# Modifying an antibody Fv against a bacterial response regulatory domain

The target was a bacterial response regulatory domain-containing protein.

Target sequence: MHVLIADDDHVTVQLLSSVLKASGFELTIARDAMQAVMMAMRNPPDAVILDIGMPGGSGLQVLERLKASTKTNAVPVIVVTALTDPALPRKAAALGADEFFTKPIALDRLRSALDRLLGKSPPAEPGHERDRD

Starting Fv, numbered sequentially along each chain (H: heavy, L: light): VH: DVQLQESGPSLVKPSQTLSLTCSVTGDSMSAFLFSWIRKFPGNRLEYMGYVMGEGSTEYNPSLKSRISITRDTSKNQYYLDLNSVTTEDTATYYCANDLFDYWGQGTLVTVSA VL: DIVLTQSPATLSVTPGNSVSLSCRASQSVDREVHWYQQKSHESPRLLIKYASTRVSGIPSRFRGRGRGTRFRLSINSVETEDFGMYFCQQTEDFLLTFGGGTKLEIK

Structure prediction before any mutation:
Amino acid sequence: MHVLIADDDHVTVQLLSSVLKASGFELTIARDAMQAVMMAMRNPPDAVILDIGMPGGSGLQVLERLKASTKTNAVPVIVVTALTDPALPRKAAALGADEFFTKPIALDRLRSALDRLLGKSPPAEPGHERDRD
Amino acid sequence: DVQLQESGPSLVKPSQTLSLTCSVTGDSMSAFLFSWIRKFPGNRLEYMGYVMGEGSTEYNPSLKSRISITRDTSKNQYYLDLNSVTTEDTATYYCANDLFDYWGQGTLVTVSA
Amino acid sequence: DIVLTQSPATLSVTPGNSVSLSCRASQSVDREVHWYQQKSHESPRLLIKYASTRVSGIPSRFRGRGRGTRFRLSINSVETEDFGMYFCQQTEDFLLTFGGGTKLEIK
Repeated sequence: MHVLIADDDHVTVQLLSSVLKASGFELTIARDAMQAVMMAMRNPPDAVILDIGMPGGSGLQVLERLKASTKTNAVPVIVVTALTDPALPRKAAALGADEFFTKPIALDRLRSALDRLLGKSPPAEPGHERDRD
Repeated sequence: DVQLQESGPSLVKPSQTLSLTCSVTGDSMSAFLFSWIRKFPGNRLEYMGYVMGEGSTEYNPSLKSRISITRDTSKNQYYLDLNSVTTEDTATYYCANDLFDYWGQGTLVTVSA
Repeated sequence: DIVLTQSPATLSVTPGNSVSLSCRASQSVDREVHWYQQKSHESPRLLIKYASTRVSGIPSRFRGRGRGTRFRLSINSVETEDFGMYFCQQTEDFLLTFGGGTKLEIK
């Protein structure tokens, strides 16, 4: 499973990389909006973790472009951000975001959301847990 | 598709806490933000606030001292607690998804001695 | 808070005639206005999003327009199932607000 992390904050990238590599994901890191779009289009990941806090609102533009392209529109996008504008979660949802987290990130919840979006059962879960919806 | 249903008591006494549950079924994985809205007698709608899948909340400033919106991910349920109610809190209460294309049926809560 | 003012409060119409409902915002909300229908004992139903985009399954007789502070919902050739309350809503700001509603009733 391949995850693209689009975030220019080194601390966040290191933290996410440690957790996701321990979970067996292959990672690609984009540090700006242009890299994120180019990397996702050239080699579509299984999921994207996207920081929309980049200057000029470029993160929302990345989200919009990924959801508009037939190459990437089915790829789940988890938005993370240090921004506190309470209107952002609904705006991200309107552009097609699949999850929204504020920093500091609750890593156990982010990993659970990623596994859910990819249909993956965590290896440490009891082997007989069932979805009973 | 997502289905939402509100449940809870229909009668609450003044000064008590109003507690409601929104149960989400169907393809609930497609929405990460859920809202509470209420409709007063006389058809005035008021947005109360939201909770996100990761637990973050934002509240209408007029309710901020009395409101709590929470979730239980294992049950796929969202909760509204409104403290210190008065008769002015009598309303039909709705839960809705992030884009308001799915609403619950609404539950009327009357606040009366 | 962004105040939405709907007019008229009540609109009486004979089925087959056309009507237009008004929603005015106290400040610009760009195109972030949405229209809902609510019939007695039902939940609100989203009709039009982002001023002019009809939601899937909504009849073409419903048409929205507007930008900035002035918005309208038109219903061409009103049918008997169209009677009920209509609300506008803005989502420009986190604190979502609704208009006071227009009651569409049979003349």

All structures and binding effects described here were computed, and none was measured.

## Trial 1: L:T91G

L:T91G left predicted affinity essentially unchanged. Both the threonine and the glycine at this CDR-L3 position only grazed target R90 and K91. The pose shifted, however: H:S35 and H:Y47 lost their hydrogen bonds to R90, and H:R71 approached the like charge of target R109. The starting design remained the reference, the best design so far.

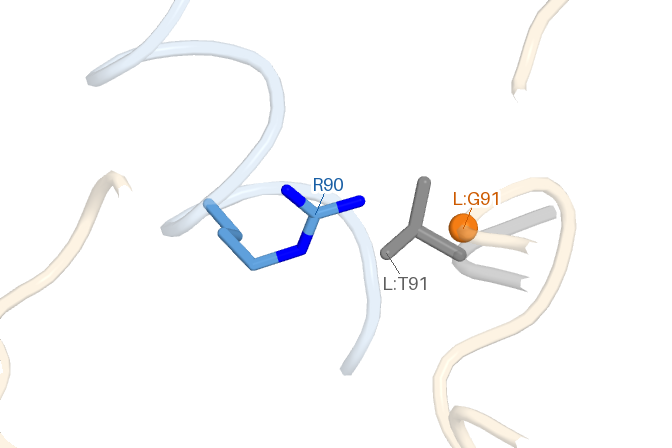
L:T91G beside target R90, with the old side chain in gray, the new in orange and the target in blue. Dashes in these pictures mark polar contacts in a single prediction; the text follows the consensus of the predictions, so the two can differ.

## Trial 2: H:F32P, H:Y50S and H:L99F

With H:F32P, H:Y50S and H:L99F together, the modelled interface deteriorated sharply. In the reference, H:F32 of CDR-H1 lay against target P89, A93 and the A97–F100 stretch, H:Y50 hydrogen-bonded to the target P86 backbone, and H:L99 covered target A93 and A94. The variant could not be placed reliably. Losing two aromatic rings was plausibly costly, but no single change could be blamed.

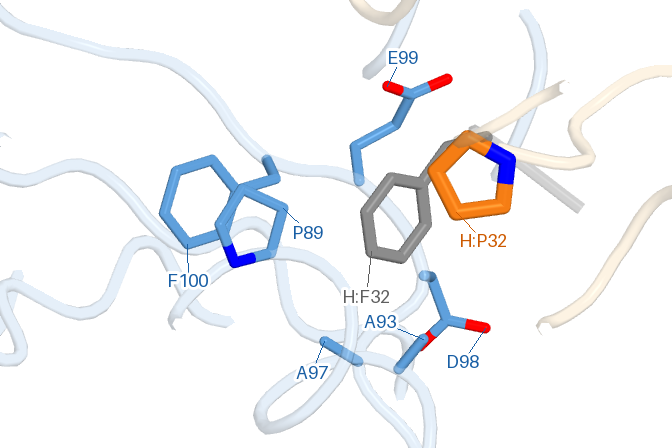
H:F32P, overlaid on the reference pose, with target P89, A93 and A97–F100.

## Trial 3: H:M29V, H:G55Q and L:L96Y

Combining H:M29V, H:G55Q and L:L96Y was predicted to diminish binding greatly. H:M29 had rested against target R116, while H:G55 and L:L96 had brushed target R109 and R90, respectively. Larger side chains at the latter two sites may have crowded the interface, although no trustworthy pose emerged to confirm it.

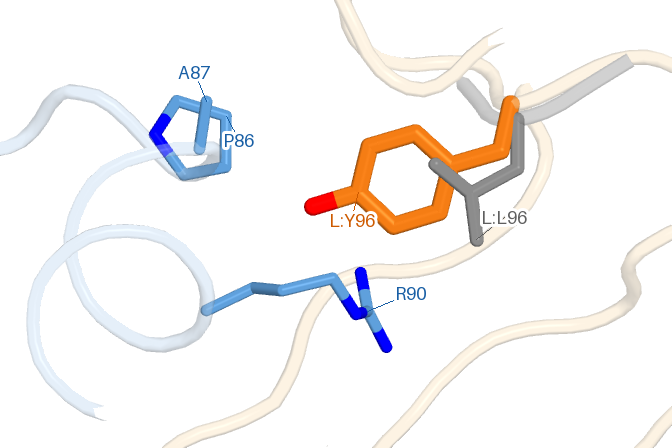
L:L96Y, superimposed on the reference pose, near target P86, A87 and R90.

## Trial 4: H:Y50L and H:F100W

The pair H:Y50L and H:F100W made predicted affinity fall steeply. Leucine lacked the hydroxyl needed to keep the hydrogen bond from CDR-H2 to the target P86 backbone. Tryptophan added bulk in CDR-H3, where H:F100 had leaned on target R90. Either could have been responsible, and the variant's binding mode was uncertain.

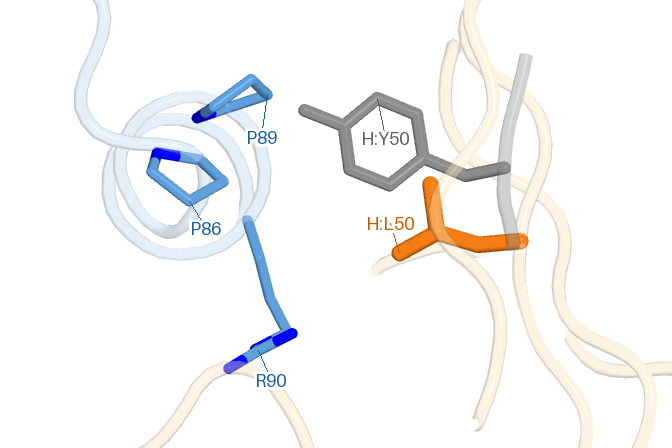
H:Y50L with target P86, P89 and R90.

## Trial 5: H:L33Y

H:L33Y alone caused the modelled interface to deteriorate severely. This CDR-H1 leucine had sat against P89 in a target helix, and with tyrosine there was no convincing pose. The likely reading was that the site suited a compact aliphatic group and could not accommodate a long, rigid ring with a polar tip.

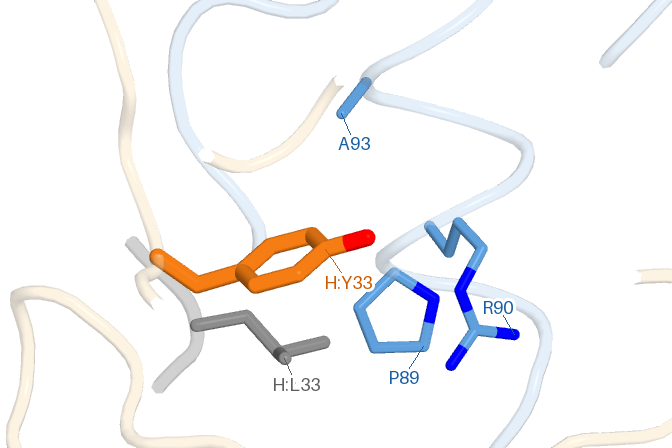
H:L33Y with target P89, R90 and A93.

## Trial 6: H:F100A and L:F94Y

After H:F100A and L:F94Y, predicted affinity fell far below that of the reference. Alanine removed the ring next to target R90, while tyrosine added a hydroxyl where L:F94 of CDR-L3 had met the nonpolar target residues P86 and A87. The resulting geometry was unreliable, and the two effects could not be separated.

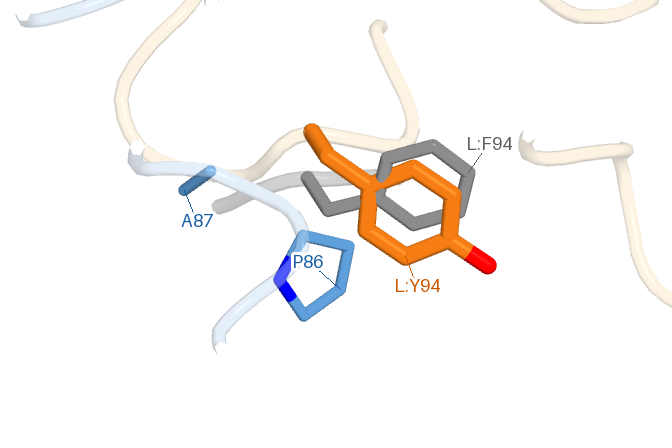
L:F94Y next to target P86 and A87.

## Trial 7: H:M29R and H:S30R

Two CDR-H1 changes, H:M29R and H:S30R, were predicted to boost binding. The methionine's packing against target R116 gave way to glancing contacts from H:R29 to target R116 and L117. H:R30 just reached target A97 and D98, whereas the serine had had no stable partner. Positive charge near the acidic D98 may have helped, but such light contacts did not fully explain the gain. Both arginines were carried into the new reference.

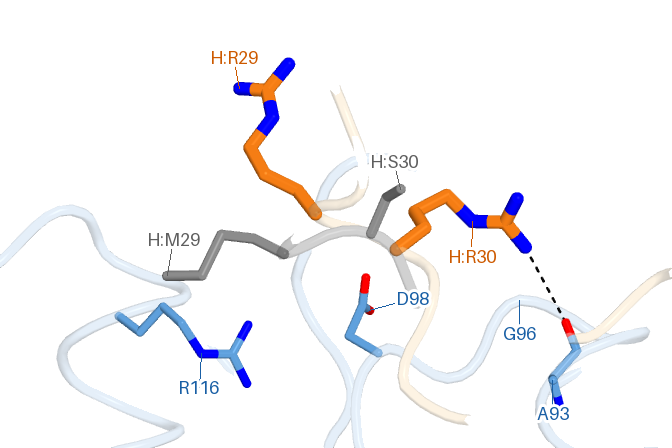
H:M29R and H:S30R with target A93, G96, D98 and R116.

## Trial 8: L:L96D

Predicted affinity fell with L:L96D. The leucine had only skimmed target R90, whereas the aspartate formed a salt bridge with it, and L:Y50 gained packing against target A94. On contacts alone this looked favorable. Perhaps stripping water from the carboxylate cost more than the ion pair returned, and the leucine was retained.

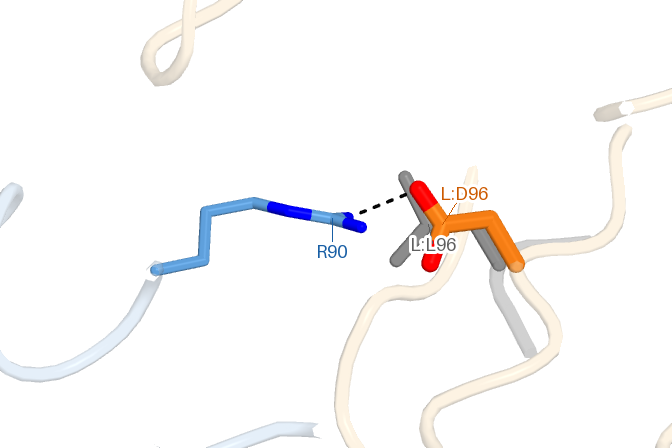
L:L96D beside target R90.

## Trial 9: H:G53K and L:Y50F

H:G53K with L:Y50F made no appreciable difference to predicted binding. L:F50 in CDR-L2 sat more firmly on target A94 than the tyrosine had, and H:E54 gained a hydrogen bond to target T102. Meanwhile, replacing a glycine that grazed target E99 with lysine put a positive charge near target R116. These effects may have cancelled, and neither change was kept.

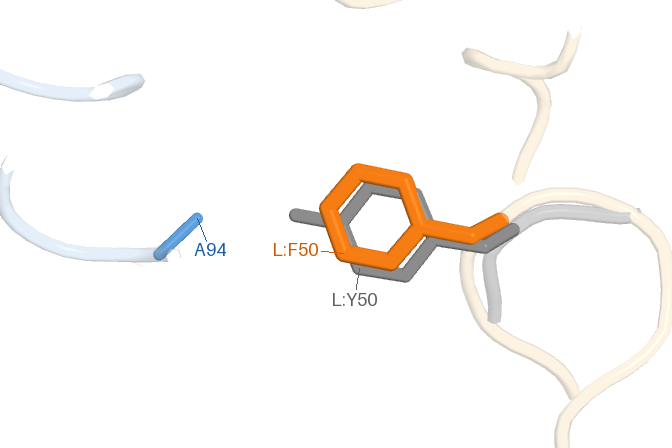
L:Y50F beside target A94.

## Trial 10: H:L33S and H:F100D

Introducing H:L33S and H:F100D made the modelled interface deteriorate drastically. Two hydrophobic residues, one against target P89 and the other now at the edge of target R90, became small and polar, and no dependable pose remained. Any attraction between the aspartate and R90 was apparently too little to compensate.

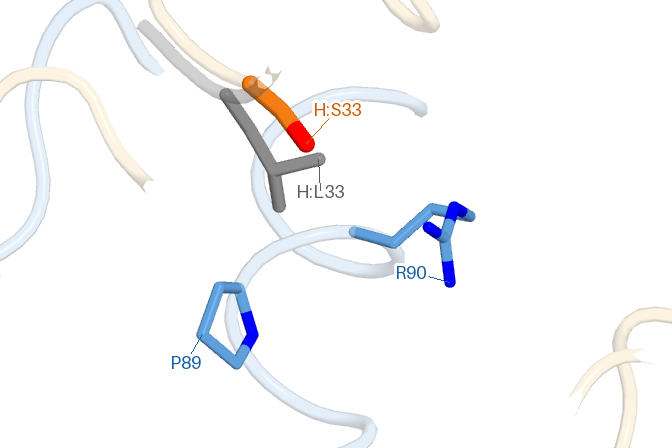
H:L33S, laid over the reference pose, with target P89 and R90.

## Trial 11: H:L99A

On its own, H:L99A was predicted to diminish binding. The CDR-H3 leucine had covered A93 and A94 on the target helix, and alanine made no lasting contact. The pose also moved, breaking the packing of H:E54 on target F101 and a salt bridge from L:E32 to target K91. Since the target's alanines offered only methyl groups, the binder probably had to supply the reach.

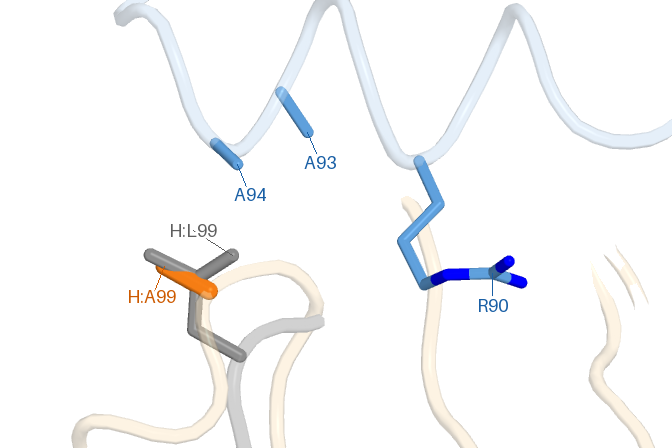
H:L99A with target R90, A93 and A94.

## Trial 12: H:F32N, H:E58D and H:L99S

H:F32N, H:E58D and H:L99S together produced a large fall in predicted affinity. Polar groups replaced both the ring spanning target P89, A93 and A97–F100 and the leucine over target A93 and A94, while the side chain against target P86 was shortened. The complex could not be modelled with confidence. Lost hydrophobic packing was a reasonable explanation, consistent with trial 11.

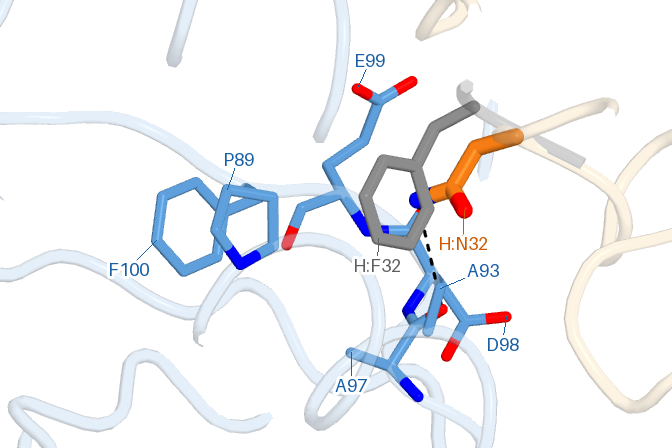
H:F32N among target P89, A93 and A97–F100.

## Trial 13: H:M52L

The modelled interface improved with H:M52L. Like the methionine, this CDR-H2 leucine nestled against target P89 and F100. Elsewhere, H:E54 gained a hydrogen bond to target T102, and L:E32 lost its salt bridge to target K91. The branched, less flexible side chain may have fitted the same hydrophobic patch better and settled the loop against the target strand. This variant became the reference.

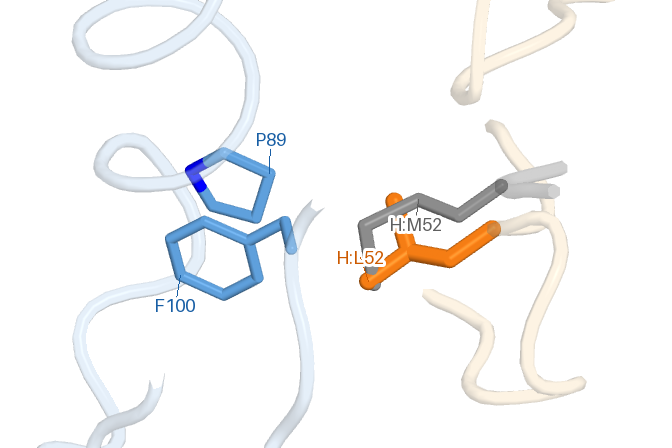
H:M52L with target P89 and F100.

## Trial 14: H:F100M, L:E32F and L:D93S

Predicted affinity held about level with H:F100M, L:E32F and L:D93S. Methionine touched target R90 more lightly than the ring had, L:F32 gave up the glutamate's marginal contact with target K91, and L:S93 still brushed target A87. In a shifted pose, L:T91 came to rest against R90. None of the replaced side chains seemed essential, and the reference stood.

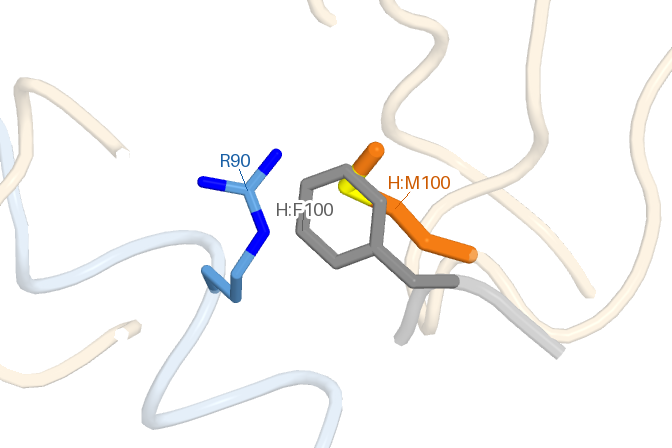
H:F100M beside target R90.

## Trial 15: H:L99A and L:E32F

Pairing H:L99A with L:E32F was predicted to diminish binding sharply. Neither new residue engaged the target consistently, so the packing on target A93 and A94 and the faint contact with target K91 disappeared. The hydrogen bond from H:E54 to target T102 went too. Trial 11 implicated the missing leucine, but the larger drop here could have reflected L:E32F or the different reference.

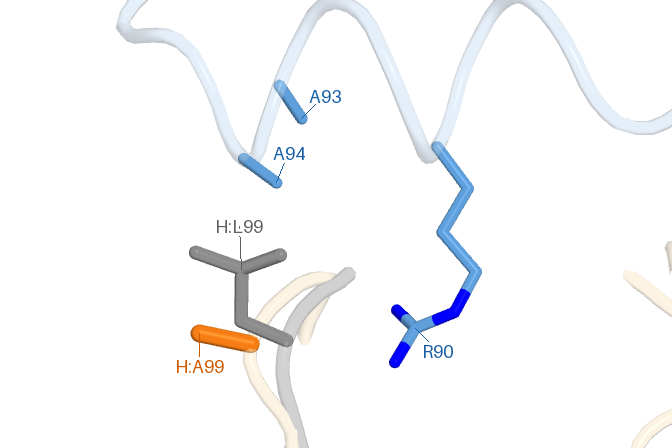
H:L99A near target R90, A93 and A94.

## Trial 16: H:G53S, H:F100M and L:T91G

With H:G53S, H:F100M and L:T91G, predicted affinity rose. H:S53 lightly touched target E99, whereas the glycine had grazed target R109. H:M100 and L:G91 made no persistent target contact, giving up their predecessors' contacts around R90, so the local interactions did not explain the gain. L:T91G had been neutral alone and H:F100M had been part of a neutral set, but H:G53S was never isolated. The credit therefore went to the combination, and all three changes were kept.

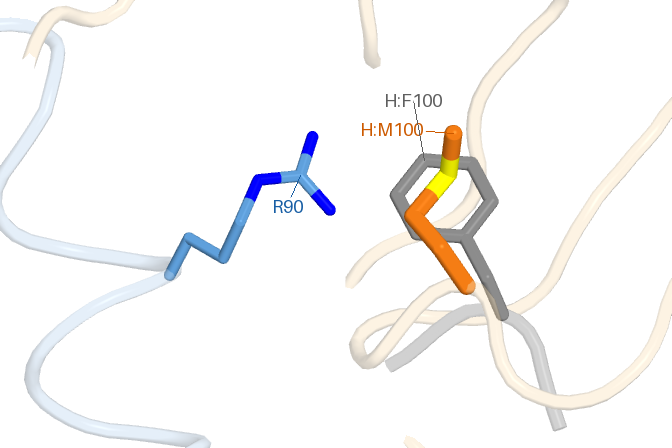
H:F100M with target R90.

## The final design

The best design came from trial 16 and carried H:M29R, H:S30R, H:M52L, H:G53S, H:F100M and L:T91G. Its interface was modelled with confidence, and its predicted affinity was far above that of the starting Fv.

Final sequence: VH: DVQLQESGPSLVKPSQTLSLTCSVTGDSRRAFLFSWIRKFPGNRLEYMGYVLSEGSTEYNPSLKSRISITRDTSKNQYYLDLNSVTTEDTATYYCANDLMDYWGQGTLVTVSA VL: DIVLTQSPATLSVTPGNSVSLSCRASQSVDREVHWYQQKSHESPRLLIKYASTRVSGIPSRFRGRGRGTRFRLSINSVETEDFGMYFCQQGEDFLLTFGGGTKLEIK

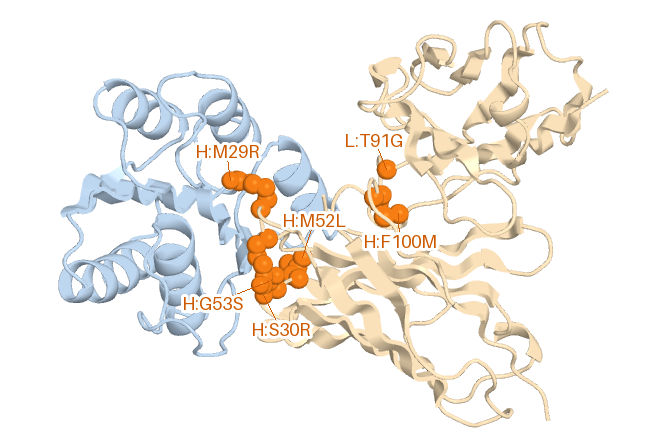
The whole final complex, with the target in pale blue, the binder in pale orange and side chains that differ from the start as orange spheres.

## What the predictions favored

The predictions favored hydrophobic cover over the target's P86–A94 segment and the neighboring strand. Single changes gave the clearest evidence: leucine was preferred to tyrosine at H:33 against P89, to methionine at H:52 against target P89 and F100, and to alanine at H:99 against A93 and A94. The rings of H:F32, bridging helix and strand, and L:F94, on P86 and A87, also looked worth preserving, although they were changed only in combinations.

Polar contacts complemented this packing in the final model. Target R90 was hydrogen-bonded by H:S35, H:Y47 and the H:D98 backbone, with L:L96 alongside. H:Y50 bonded to the target P86 backbone, and H:E54 and H:S56 to target T102. Arginines at H:29 and H:30 were favored as a pair, with H:R30 ending up against target R116, while H:100 and L:91 accepted methionine and glycine.

The predictions argued against enlarging H:33 to tyrosine, trimming H:99, or replacing several hydrophobic contacts with small polar groups at once. Beside target R90, they preferred leucine to aspartate at L:96, even though the aspartate formed a salt bridge.